Side-chain swaps in a minibinder against a Paenibacillus ankyrin repeat protein

The site on this Paenibacillus ankyrin repeat domain-containing protein posed a problem of mixed chemistry: a binder had to cover valine, tryptophan and histidine side chains while accommodating the charged groups around them. All structures and binding effects described here came from computation, and none was measured.

Target sequence: MPRGPLNHELVREFIVAAHGDYDEVARLLKQEPALVHGVIDWGSGDWESALGAASHTGNFSIARLLLAHGARMDIFAAAMLGELNVVKAIVENHPETVYAKGPHGISLIRHAEAGGNSAIFVYEYLSSFLSKEVVGK

Starting binder, 69 residues: MKLEEAKKLLVKFYEKYGNAEVLKTMYERFKDDKKLLKKYFKGQAKRFAKGDKEAKKLFKEFFKALEKE

Predicted complex (target, then binder):
Amino acid sequence: MPRGPLNHELVREFIVAAHGDYDEVARLLKQEPALVHGVIDWGSGDWESALGAASHTGNFSIARLLLAHGARMDIFAAAMLGELNVVKAIVENHPETVYAKGPHGISLIRHAEAGGNSAIFVYEYLSSFLSKEVVGK
Amino acid sequence: MKLEEAKKLLVKFYEKYGNAEVLKTMYERFKDDKKLLKKYFKGQAKRFAKGDKEAKKLFKEFFKALEKE
């Protein structure tokens, strides 16, 4: 039987938990697997998924858990996770993406920064592009 | 200690991780909903306070100040 739309307060709680509370994310996913695809509109065009929340906060374990449950990969998660080849493939084909902003207006390079040492090569790659673009005038 | 003061100390602690601006953004996003703010910062404490006495103290003071609000 198809299920109806999820309760919006439940989706909101799940996405807040994805900013750092692994045990709560895991518990809610077990209860309601469909939460993995949830997205909240915070207002003023600020949309956030659970994977987006885990990505800008540098939460590797939460991001990996969400991906294992079918969350859709994006460049912000790839940047935090240090997946240089994924980031390069997108930027080389869509150079404007270097300036992209994720949830809450958090820039792509800030996602790499949130990934720490694991994402250092992504951070360096993005830094080289940003330096070139700034100097271009 | 007032909540804004406790938040500023956590921001300064976060500067060593490069995440201070993200923390400030999330505080501003959730500050009008005490339940959500508490939930967010509990997740941060689980991430950063494990095995770090300075972090444990700073988060403890933050939650103490939040309860007074």

Initially, binder helix 2 lay against target H19, W42, H56 and H104. Helix 3 covered target R12, V16 and H19 and formed salt bridges with target D21 and E24. Each mutant carried one binder swap and was compared with the parent, the best design up to that point.

(1) F30L was predicted to strengthen binding to the target. In helix 2, the phenylalanine had packed on target W42, whereas leucine reached both W42 and V16. Binder M26 also shifted onto W42, leaving target H56 and H104. The branched side chain probably fitted this nonpolar patch better, and the mutant became the parent.

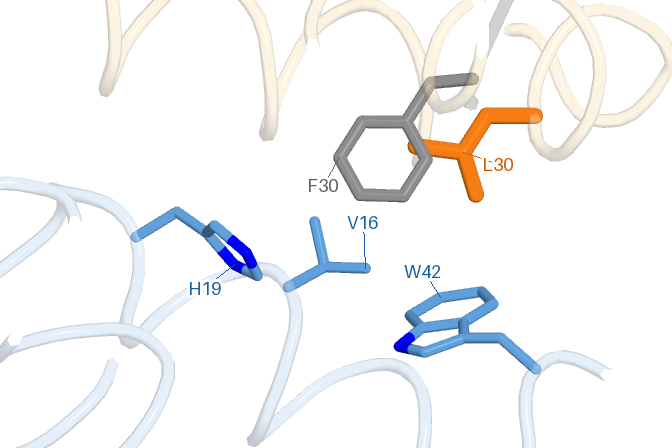
F30L with target V16, H19 and W42; the old side chain is gray, the new one orange and the target residues blue. Dashes in these pictures mark polar contacts in a single prediction; a bond that most other predictions lack is treated as absent in the text.

(2) Y40G seemed to hurt modelled binding severely. The helix 3 tyrosine had rested on target V16 and H19, and without it no reliable complex emerged. Glycine offered no side chain to cover these residues and may also have destabilized the helix.

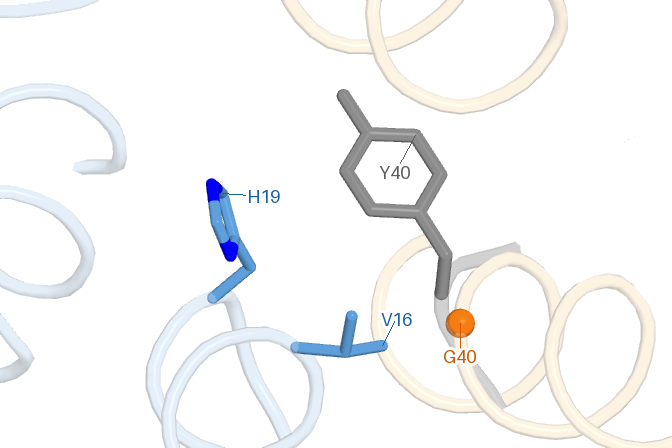
Y40G with target V16 and H19.

(3) In the K46R mutant, the binder's predicted hold on the target was weaker. The helix 3 lysine only grazed target G20 in this parent, while arginine formed a salt bridge with target D21. Binder V22, however, lost its packing on target H104, which may have outweighed the ion pair.

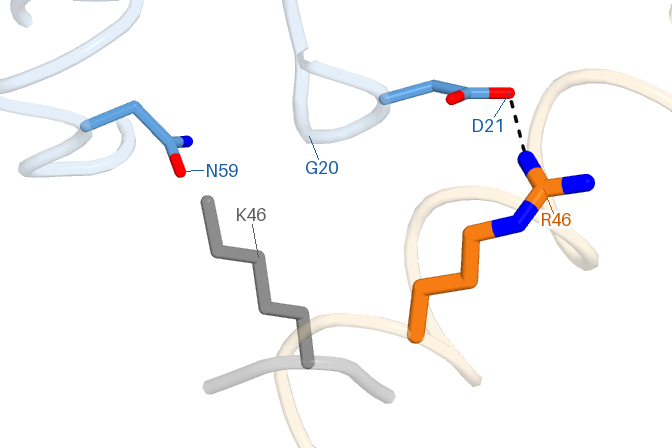
K46R with target G20, D21 and N59.

(4) With Y40N, the modelled hold on the target loosened sharply. The ring's packing on target V16 and H19 gave way to an uncertain binding arrangement. Asparagine, short and polar, was presumably a poor cover for that surface.

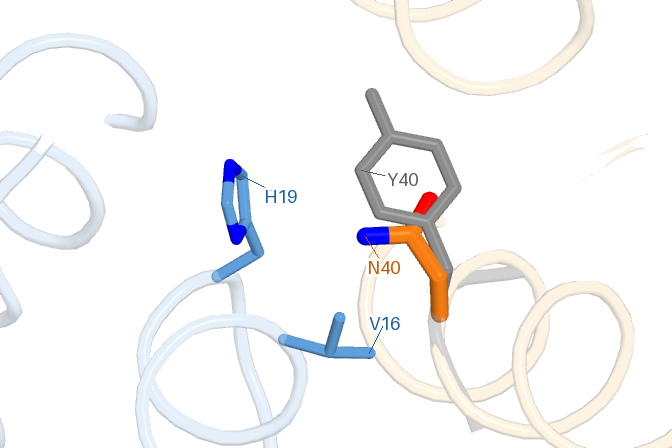
Y40N with target V16 and H19.

(5) Had L30R been adopted, the target would be expected to be held far more weakly. Leucine had packed on target V16 and W42, but the mutant could not be placed with confidence. Burying a charge against these nonpolar groups was probably costly.

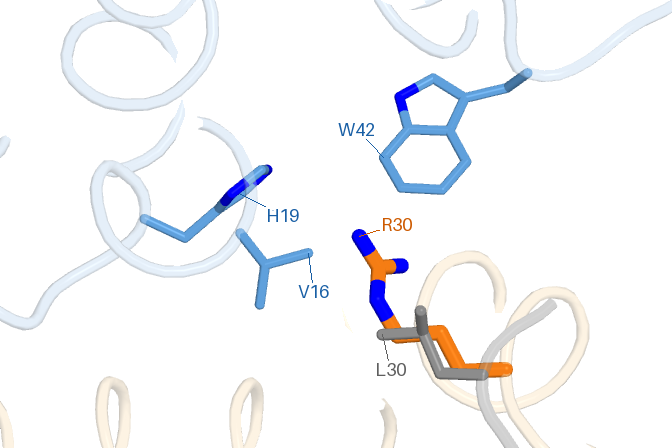
L30R with target V16, H19 and W42.

(6) Predicted affinity for L30Y was badly compromised. Again, no dependable complex replaced the one in which leucine met target V16 and W42. Because phenylalanine had been accommodated here, the ring alone was an unlikely cause; the hydroxyl may have added too much length or polarity.

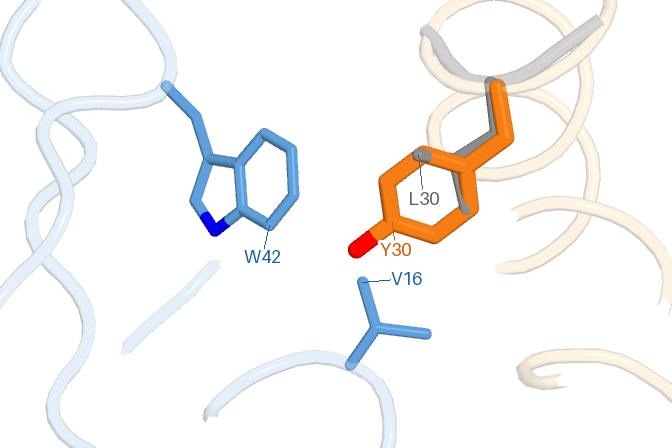
L30Y, laid onto the parent's pose, with target V16 and W42.

(7) G43H weakened computed binding. The binder's helix 3 glycine had only brushed target H19 and G20, whereas histidine packed on both and on V16 and D21. Elsewhere, binder R29 changed hydrogen-bond partners, and binder K39 lost its salt bridge with target E24. The added bulk may have pushed the helices out of their preferred position.

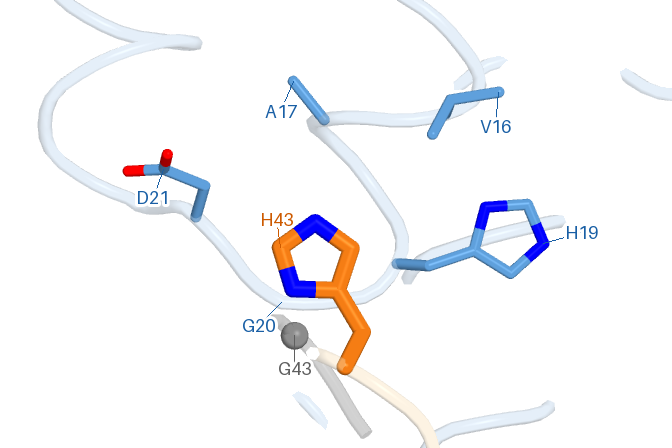
G43H with target V16, A17, H19, G20 and D21.

(8) Y40F appeared to help binding in the model. Phenylalanine kept the packing on target V16 and H19, suggesting that the ring mattered and the hydroxyl was dispensable or costly to bury. Helix 2 also resettled, bringing binder V22 onto target H56, T25 onto H104 and M26 onto H19, while V22 and R29 left H104. This mutant became the parent.

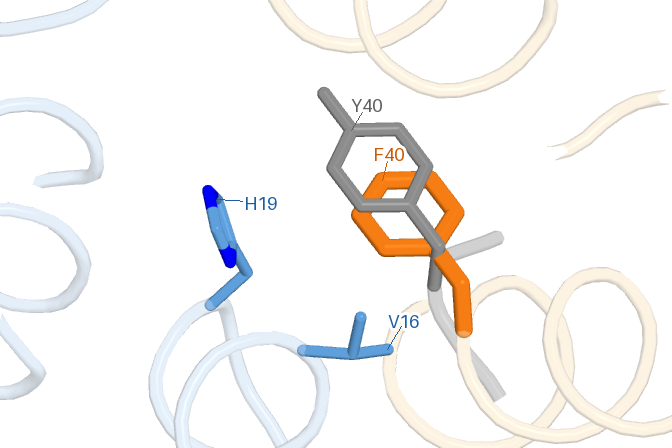
Y40F with target V16 and H19.

(9) In the D33N mutant, the predicted hold was essentially unchanged. The binder's loop aspartate had sat near the like-charged target E9, and asparagine made only glancing contact with E9 and R12. Binder K35 gained a salt bridge with target E13, while binder L36 left target V16. Any repulsion at this edge was apparently minor or offset, and the swap was not kept.

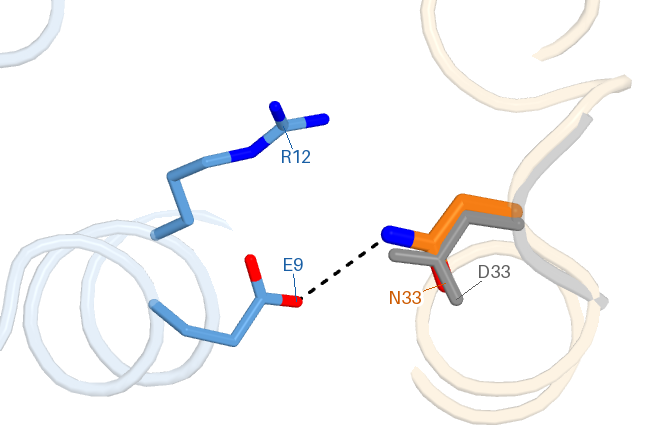
D33N with target E9 and R12.

(10) With E21W, the computed hold stayed about the same. The helix 2 glutamate had formed a salt bridge with target R110; tryptophan instead packed on target I106 and hydrogen-bonded to the backbone of H104. The two arrangements seemed to be of similar value, and the parent was retained.

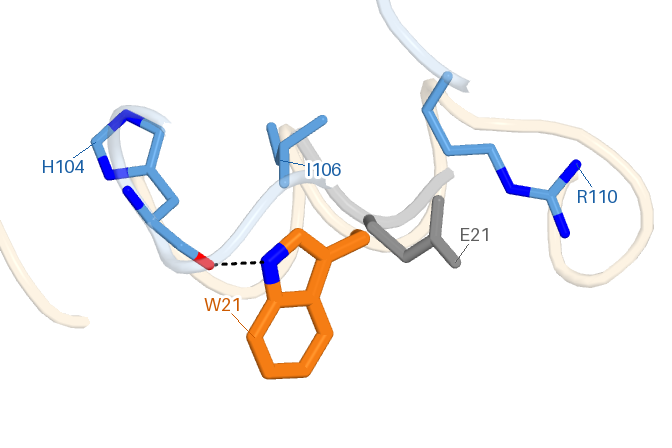
E21W with target H104, I106 and R110.

(11) With R29L adopted, the target was expected to be held more tightly. The helix 2 arginine had packed on target W42 and formed a salt bridge with target D46, whereas leucine kept only the W42 contact. A compact nonpolar group against the indole may have been worth more than an ion pair competing with water. The swap was carried forward.

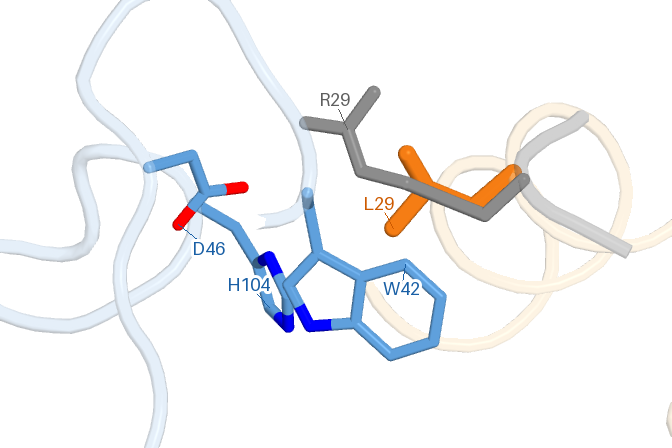
R29L with target W42, D46 and H104.

(12) Predicted affinity for E69V was practically unaltered. Neither residue at the binder's C terminus made lasting contact with the target, and the glutamate was retained.

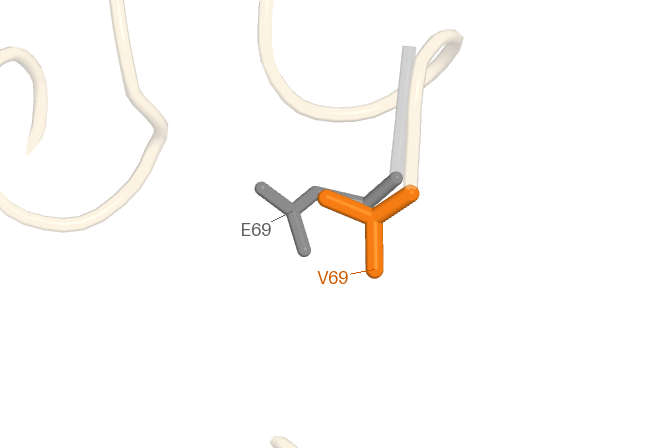
E69V, with no target residue close enough to be drawn.

(13) L29P greatly weakened predicted binding. Proline still packed on target W42, and the loss of contact between binder K39 and target E13 seemed too small an explanation. More probably, proline strained helix 2, since it lacks the backbone NH needed for helical hydrogen bonding.

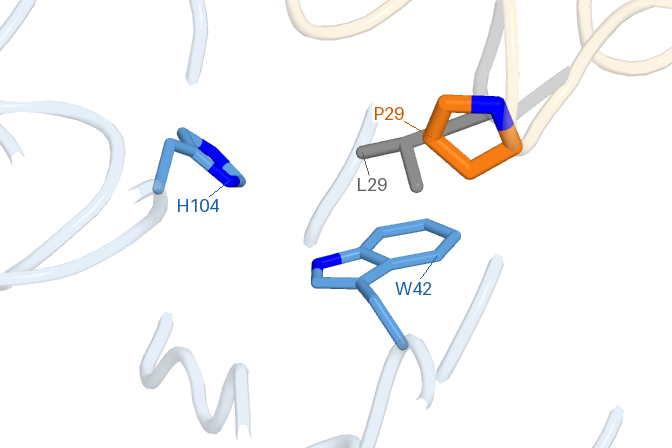
L29P with target W42 and H104.

(14) N19L seemed to aid computed binding. The binder's helix 2 asparagine had no persistent target contact, and leucine only lightly met target H56 and T57. Binder L36 regained target V16, while binder K39 lost its salt bridge with target E24. These modest changes did not clearly explain the gain, although leucine may have stabilized the helix. The mutant became the parent.

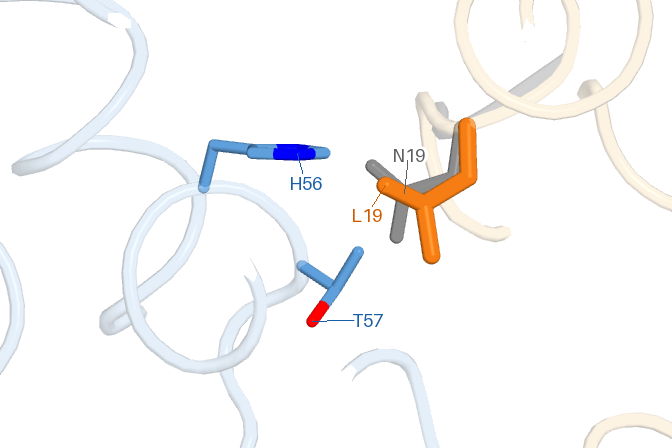
N19L with target H56 and T57.

(15) In the E4K mutant, the modelled hold was much as before. This helix 1 position had no stable contact with the target under either charge, and the swap was not kept.

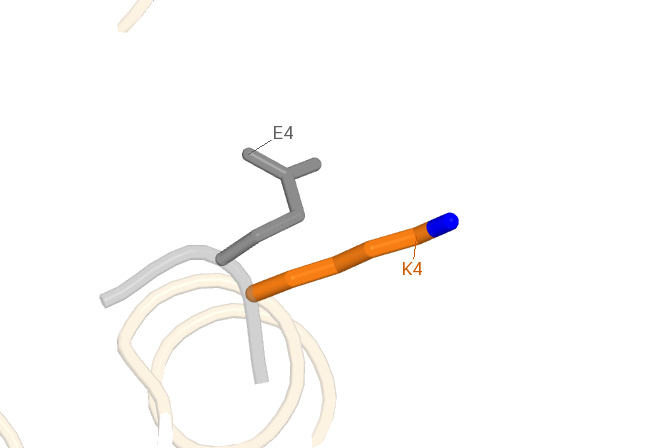
E4K, with no target residue close enough to be drawn.

(16) With L30M, the predicted hold loosened greatly. Methionine packed on target V16 and W42 just as leucine had, but binder V22 left target H56 and binder M26 left W42. New contacts from binder L19, L36 and K39 did not compensate. The longer, more flexible chain may have unsettled helix 2, suggesting that shape mattered as well as hydrophobicity.

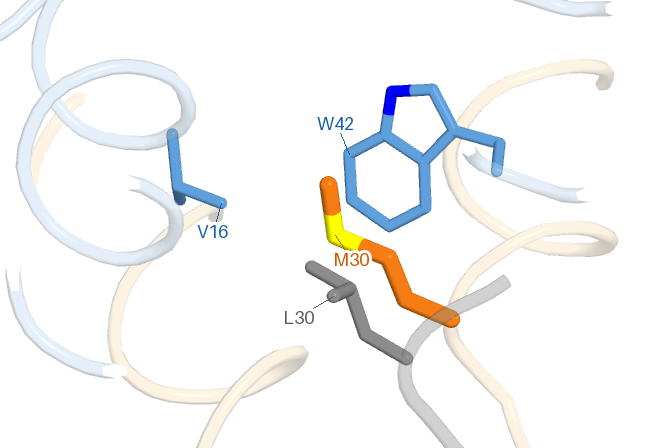
L30M with target V16 and W42.

(17) Had K46Y been adopted, the target would be held far more weakly, according to the prediction. Lysine in this parent packed on target D21 and formed a salt bridge with it, whereas tyrosine merely skimmed target D23. Binder V22 and M26 again left target H56 and W42, respectively. Lost charge pairing probably contributed, but arginine's earlier result suggested that lysine's slender shape also counted.

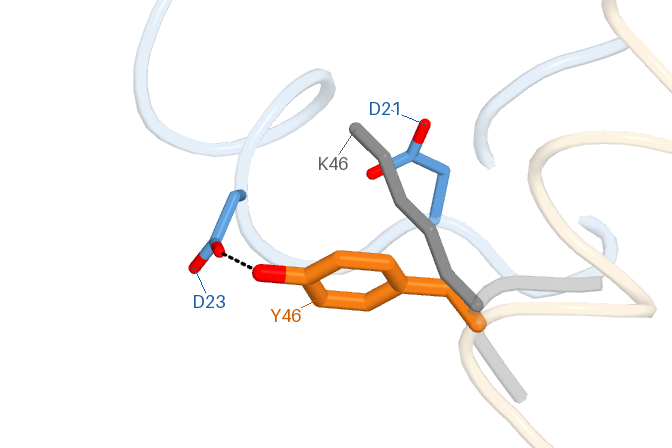
K46Y with target D21 and D23.

The best design was the parent established by mutant 14. It combined N19L, R29L, F30L and Y40F and was predicted to bind far better than the starting design, with a confidently modelled interface.

Final binder: MKLEEAKKLLVKFYEKYGLAEVLKTMYELLKDDKKLLKKFFKGQAKRFAKGDKEAKKLFKEFFKALEKE

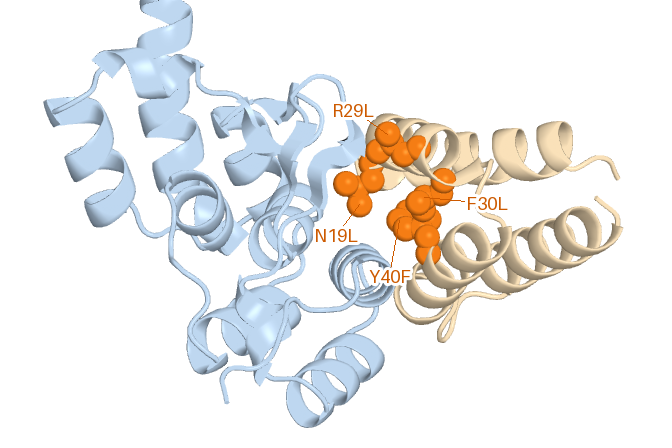
The final complex, with the target in pale blue, the binder in pale orange and side chains that differ from the start as orange spheres.

The predictions favored a closely fitted nonpolar core over target V16, H19 and W42. Binder position 30 did best with leucine, spanning V16 and W42, and position 40 with phenylalanine, covering V16 and H19. Leucine was also preferred at position 29, against W42, and at position 19, near target H56 and T57. Binder V22, T25, M26 and L36 extended this surface, although they were never swapped. At the polar edge, lysine was favored at binder position 46, opposite target D21, while the untested Q44 and R47 hydrogen-bonded to the target backbone at H19 and T57.

The predictions disfavored arginine, tyrosine or methionine at binder position 30, small or polar residues at 40, proline at 29, histidine in place of glycine at 43, and arginine or tyrosine at 46. The swaps at binder positions 4, 21, 33 and 69 made little difference. Overall, the fit of the core side chains appeared to matter more to computed binding than added contacts or salt bridges.